Q: The target is a thermonuclease from Planctomycetota, possibly a single domain of it: MRIGLLVLLFTVGCDPASPVKTHTDTTSGNAVEIAGELERAMDGDSFWFCAHSGERLEIRLEGIDCPEKGQPFAEEAKTWLEQVTSGRTIWLLPVGKDKYGRTLANVHNGEIWINGESVRRGLAWHYVSFNKDGRLARLQMDAQEAQTGIWSDRQPIPPWTYRKTHKRR

The starting design is a 78-residue minibinder: MPTVDFKTAAEQLAAVEAAMTPEERREYREYRAEGRSGRERIRRLLAPVLRRLYPGAPRGEIPMKVEEALLNIARELR

The two are predicted to dock like this:
Amino acid sequence: MRIGLLVLLFTVGCDPASPVKTHTDTTSGNAVEIAGELERAMDGDSFWFCAHSGERLEIRLEGIDCPEKGQPFAEEAKTWLEQVTSGRTIWLLPVGKDKYGRTLANVHNGEIWINGESVRRGLAWHYVSFNKDGRLARLQMDAQEAQTGIWSDRQPIPPWTYRKTHKRR
Amino acid sequence: MPTVDFKTAAEQLAAVEAAMTPEERREYREYRAEGRSGRERIRRLLAPVLRRLYPGAPRGEIPMKVEEALLNIARELR
């Protein structure tokens, strides 16, 4: 008699067969908070997200900008995002959509505000032109003073400047 | 930025401390007095305190308010 190892089925992703929870905390008031899992990080500030509802969303972290591919710390930022989200429920607080249809959100894993912690670790810039959050500004100043991550370089190039000279055609 | 009534770091921290249990307040004051890098421990302590101070806040805003409190603690230690 053969007993196969077919007993363990792992379903990861936007399979609607999974239990769905979009608002599980009844003390949150009326703000929209979307629970789900990271499906795949594209870089340190964007990822595909599987909501517990079964909806698939492309997410952009609000108020921050990670190094572009080819810049120092680009891979570190992506790896850190994967580490703090892997095997965990994450929650989105949407603030809007960008012109590409991505959901702009504050994101947390139940304990860590991922947007802010990425800046504190020197893995992302506060994107001042589009965000005036004083907390992100302060976290960036702290990372600069500690020379953490990106700020270990005396003259780091911002991703928005880097994109101007490295635009893909 | 929260649109709260607190105008200074000191005012916000006073409100946070007032929302603490006696045990939480003792642990918090130990952290502040020593100036130690116990960030993860204090982050976990502050989360329930801030939930009591802001009972209507969305769950996801609590981690952001905790980070603000940590920044204010650092500012007051200077």

How does it sit on the target?

A: Mostly through its fourth helix. Binder Pro63, Met64 and Glu67 lie against target Trp113, and binder Leu71 rests among target Arg135, Arg138 and Leu139. From the third helix, Arg43 and Arg44 form salt bridges with target Glu117 and Glu111, while a binder loop runs past target Ala31. Every structure and binding outcome here is computed, and none is measured.

Q: The first round is A57V. Binder Ala57, in that loop, only grazes target Thr27 and Ser28. What happens?

A: It is a predicted loss, and the binder no longer has a reliable placement. Branched valine may not suit the shape of the loop.

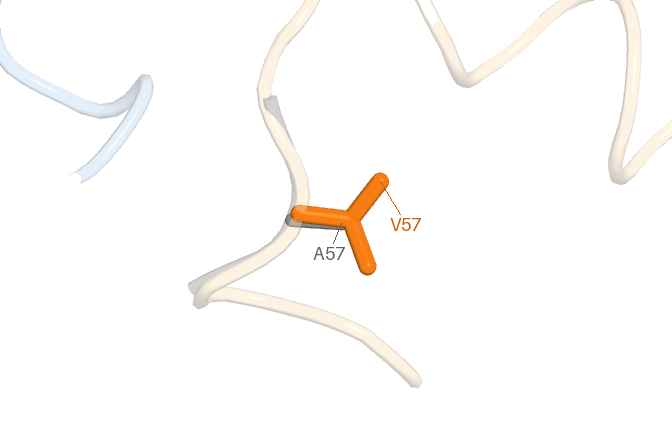
A57V overlaid on the baseline pose, with no target residue near enough to draw; close-ups show the old side chain in gray, the new in orange and target residues in blue. The close-ups each come from a single predicted structure, whose polar contacts are dashed; the discussion ignores those that don't recur across predictions.

Q: Next door, binder Pro58 leans on target Ala31. What does P58D do?

A: This also brings a predicted loss, with the pose left uncertain. Proline restricts the backbone, so replacing it may loosen the loop.

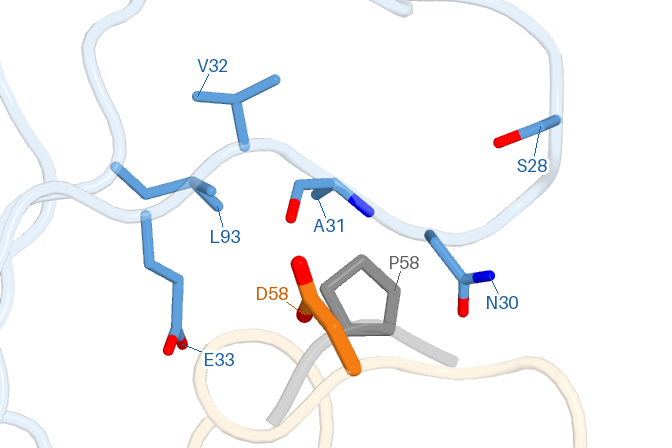
P58D with target Ser28, Asn30, Ala31, Val32, Glu33 and Leu93.

Q: Binder Arg75, on the fourth helix, sits near another positive charge, target Arg138. How does R75D fare?

A: It gives a large predicted gain and becomes the baseline. Asp75 forms a salt bridge with target Arg138, and binder Arg78 picks up another with target Glu145. Turning repulsion into attraction probably secures this end of the helix.

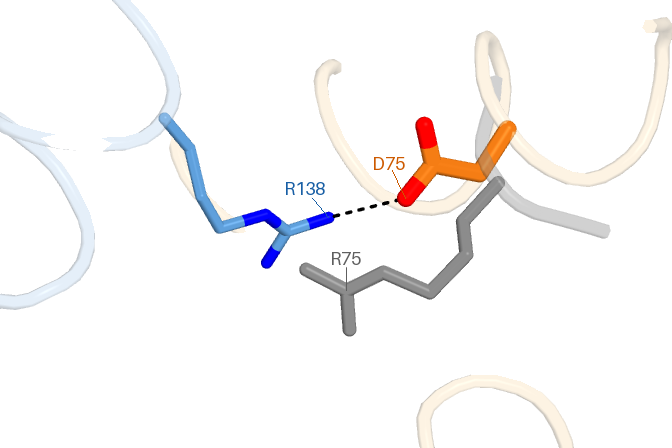
R75D with target Arg138.

Q: In this baseline, binder Asn72 hydrogen-bonds to target Arg138. What about N72A?

A: The predicted loss is large. Alanine has no polar side chain and keeps no lasting contact with the target. That suggests the hydrogen bond matters even with a salt bridge to the same arginine.

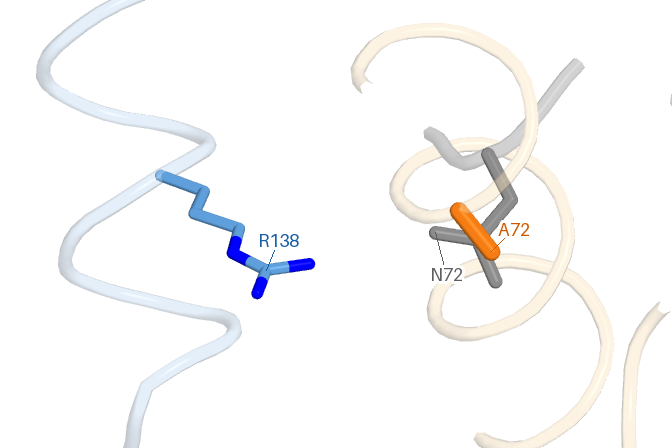
N72A with target Arg138.

Q: L71V shortens the binder leucine that nestles against target Arg135, Arg138 and Leu139. What follows?

A: A large predicted loss, and the binder shifts. Val71 touches target Gly134 and Arg135 instead. Binder Arg39 moves from target Arg120 to Arg138, and binder Arg43 trades target Glu117 for Asp142. Leucine's reach into the nonpolar surface of Leu139 and the arginine stems probably keeps the helix in register.

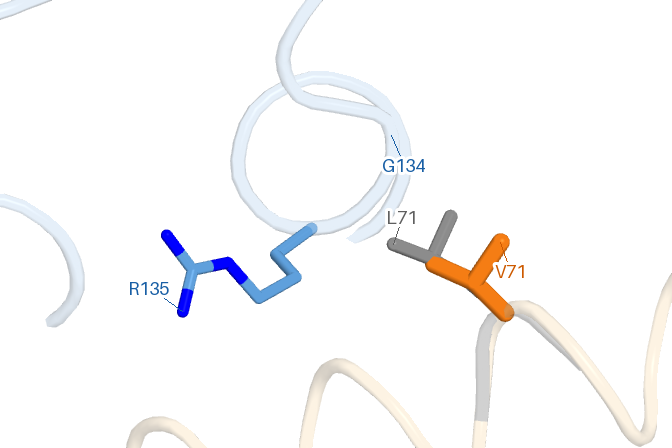
L71V with target Gly134 and Arg135, the old binder overlaid on the new pose.

Q: Binder Ile42, on the third helix, has no regular partner on the target. What comes of I42M?

A: A predicted gain, so it joins R75D in the baseline. Met42 has no regular partner either, and the contacts don't explain the result. A change in the binder's internal packing is one possibility.

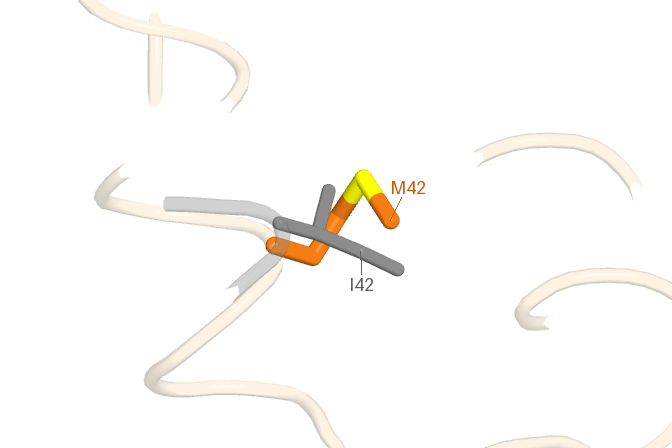
I42M, with no target residue near enough to draw.

Q: E68R reverses the charge of a fourth-helix residue that lies against target Arg135. What is the result?

A: The mutation produces a large predicted loss. Arg68 only brushes target Arg135, the binder moves, and its Asn72 loses the hydrogen bond to target Arg138. Those two arginines likely repel the added positive charge.

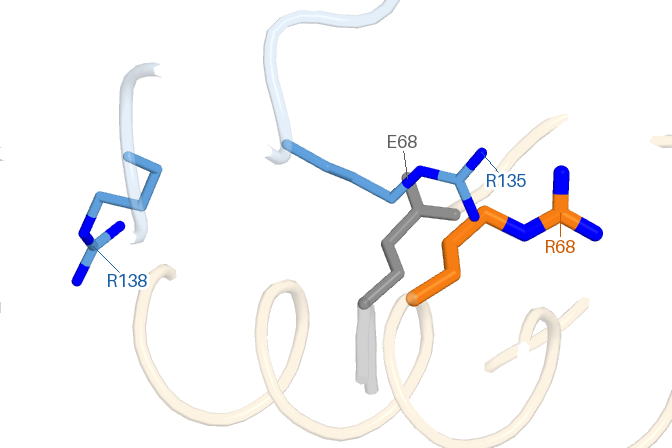
E68R with target Arg135 and Arg138.

Q: Binder Arg44 has a salt bridge to target Glu111. Does R44K change anything?

A: The prediction is essentially level, and the baseline keeps arginine. Lys44 preserves the salt bridge and also rests against Glu111, so either positive side chain seems to serve.

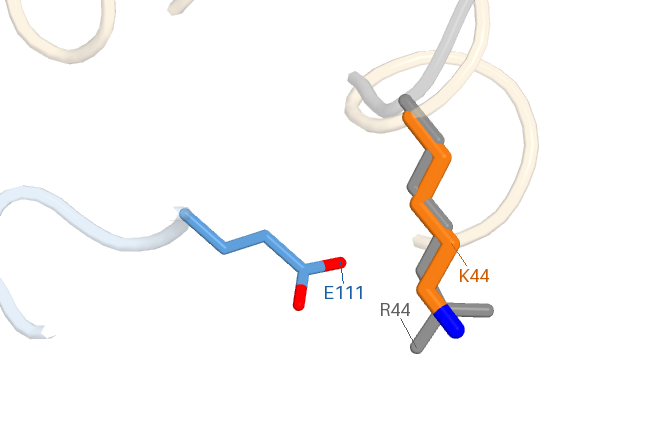
R44K with target Glu111.

Q: Binder Arg39, on the third helix, presses against target Arg120, which has the same charge. How does R39M do?

A: It ends in a large predicted loss. Met39 makes no consistent target contact. Arginines can stack despite their charges, and that packing may be worth more here than relief from repulsion.

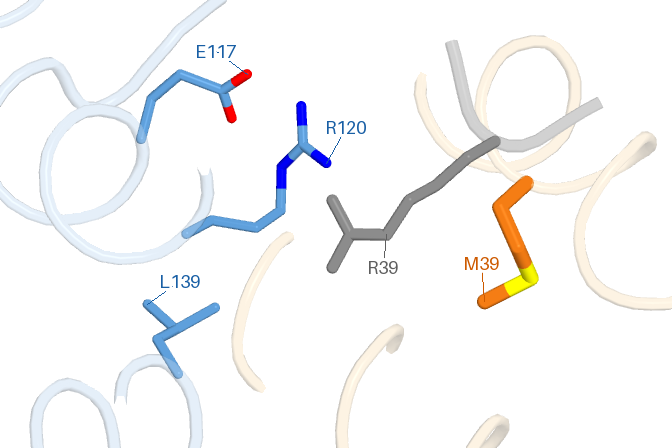
R39M with target Glu117, Arg120 and Leu139.

Q: Binder Met64 sits on target Asn106 and Trp113. And with M64R?

A: There is a large predicted loss, with no dependable pose. Methionine offers a flexible nonpolar surface to the tryptophan ring, whereas arginine probably puts a charge where it is hard to accommodate.

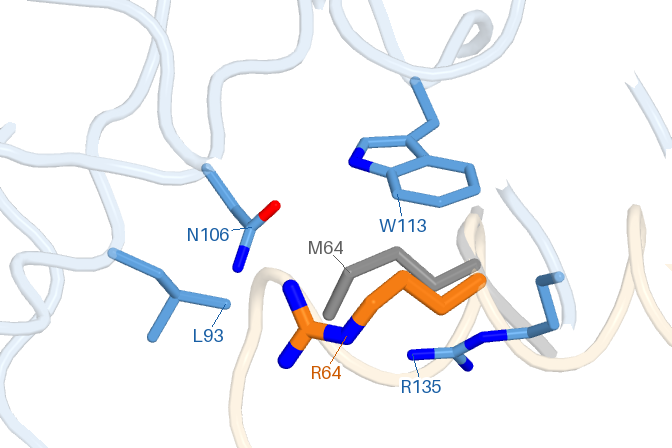
M64R overlaid on the baseline pose, with target Leu93, Asn106, Trp113 and Arg135.

Q: Thr3, in the binder's N-terminal loop, has no persistent contact with the target. What does T3R bring?

A: No real predicted change, so it is not carried forward. Arg3 finds no partner either, which may be why the swap is tolerated. Binder Arg43 adds a contact with target Ile112, to no evident benefit.

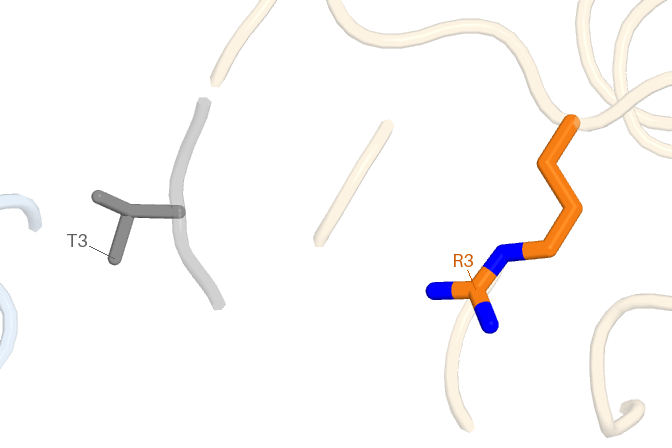
T3R, with the old binder overlaid on the new pose and no target residue near enough to draw.

Q: Binder Glu61, early in the fourth helix, just skims target Leu93. What is predicted for E61R?

A: A large loss, and the binder's position becomes unclear. So light a contact doesn't account for that. Glutamate often stabilizes the start of a helix, and arginine may remove that support.

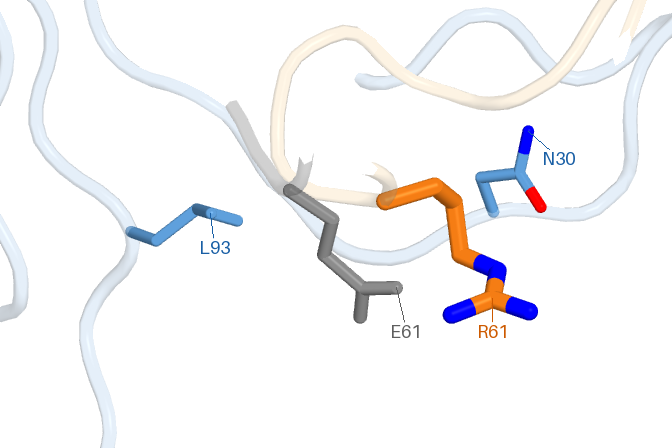
E61R overlaid on the baseline pose, with target Asn30 and Leu93.

Q: Back in the binder's loop, Gly56 makes glancing contact with target Asn30. How does G56T turn out?

A: Predicted binding stays about the same, and the baseline stands. Thr56 holds no contact with the target, so the touch on Asn30 appears dispensable.

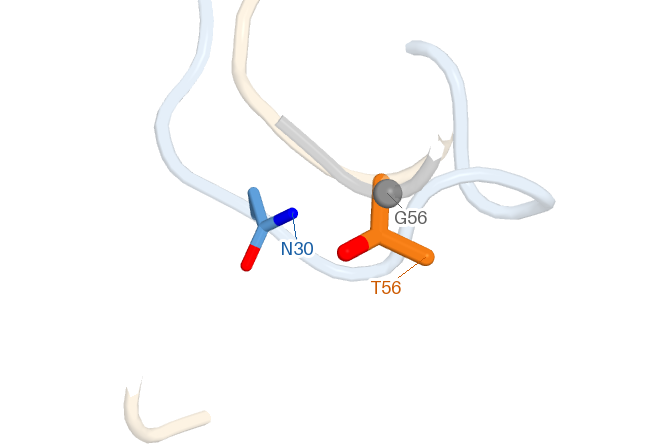
G56T with target Asn30.

Q: In the current baseline, binder Pro58 rests on target Asn30. What does P58Q give?

A: A large predicted loss, without a settled pose. Glutamine is neutral, so the earlier trouble with aspartate is unlikely to be only a matter of charge. Both lack proline's ring.

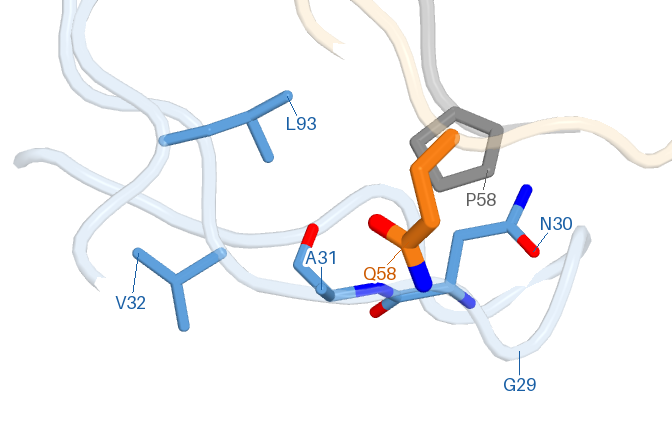
P58Q overlaid on the baseline pose, with target Gly29, Asn30, Ala31, Val32 and Leu93.

Q: Binder Ala57 now has no sustained target contact. What happens when A57G removes its methyl group?

A: A large predicted loss follows, and no trustworthy pose emerges. Contacts don't explain it. Since valine also loses here, alanine may suit the loop by being small yet less flexible than glycine.

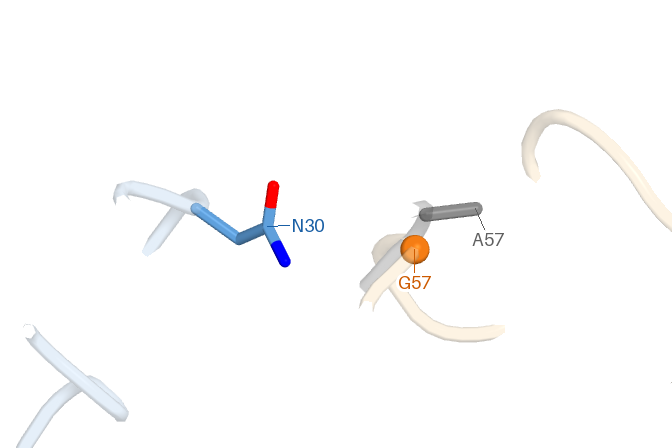
A57G overlaid on the baseline pose, with target Asn30.

Q: P58R puts a positive side chain in place of the binder proline that touches target Asn30. How does it compare?

A: The predicted loss is large, and the placement is again unresolved. Negative, neutral and positive replacements all lose, which points to proline's rigidity or compact shape.

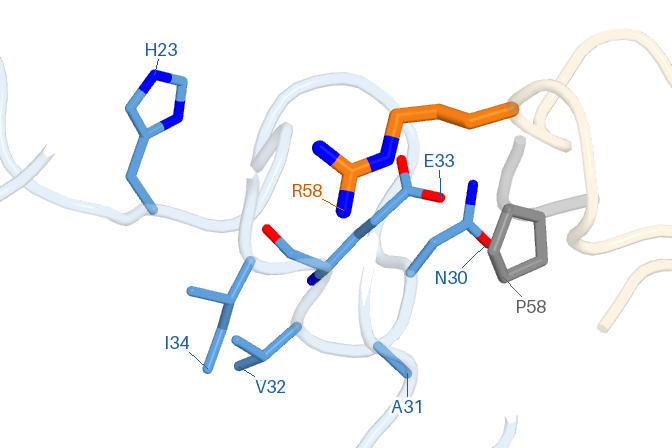
P58R overlaid on the baseline pose, with target His23, Asn30, Ala31, Val32, Glu33 and Ile34.

Q: Binder Pro63, in the fourth helix, contacts target His108, Glu111 and Trp113. What about P63L?

A: This one is a predicted gain and enters the baseline. Leu63 keeps His108 and Glu111 but gives up Trp113. Binder Pro58 gains a contact with target Glu33, and binder Arg59 gains one with target Gly110. Leucine suits a helix better than proline does, and may let the neighboring residues settle closer to the target.

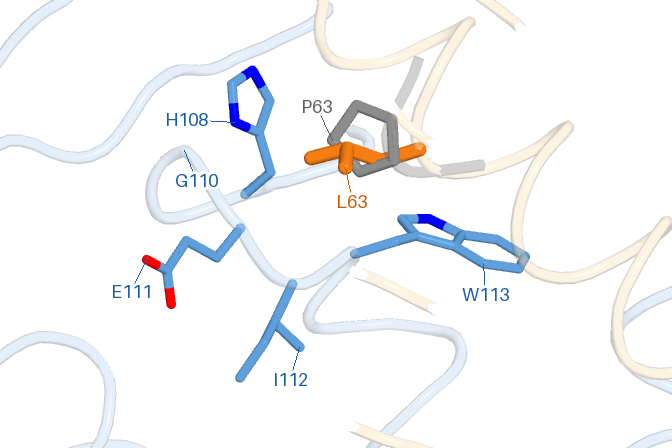
P63L with target His108, Gly110, Glu111, Ile112 and Trp113.

Q: Which design is best overall?

A: The one carrying I42M+P63L+R75D, a large predicted gain over the start with a confidently modelled interface: MPTVDFKTAAEQLAAVEAAMTPEERREYREYRAEGRSGRERMRRLLAPVLRRLYPGAPRGEILMKVEEALLNIADELR

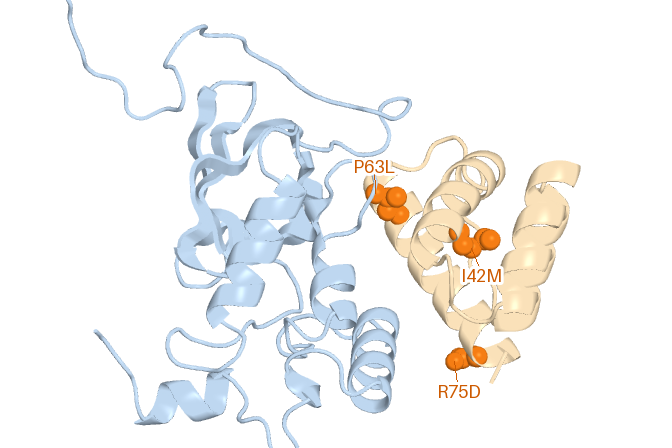
The final complex, with the target in pale blue, the binder in pale orange and the side chains that differ from the start as orange spheres.

Q: What does this target want from a binder?

A: The predictions favor a helix with nonpolar side chains at its center: binder Leu63 against target His108 and Glu111, Met64 on target Asn106 and Trp113, and Leu71 reaching target Arg135, Arg138 and Leu139. The target's arginine patch suits acidic and polar partners, with binder Glu68 beside Arg135, and binder Asn72 and Asp75 bonding to Arg138.

Binder arginines line the edges. Arg39 lies against target Arg120, Arg43 pairs with target Glu117, and Arg78 pairs with target Asp142 and Glu145. At the helix's other end, binder Arg59 and Gly60 hydrogen-bond to target Gly110, Glu33 and His108, and the preceding loop does best with Ala57 and Pro58. Binder Met42 and Glu61 are favored despite little or no target contact, while positions 3, 44 and 56 tolerate the swaps tried.

The predictions argue against arginine at binder positions 61, 64, 68 and 75, against shortening Leu71 or Asn72, and against disturbing Ala57 or Pro58. They also caution against removing a like-charge pair on sight: replacing binder Arg75 with aspartate helps, but replacing binder Arg39 with methionine hurts.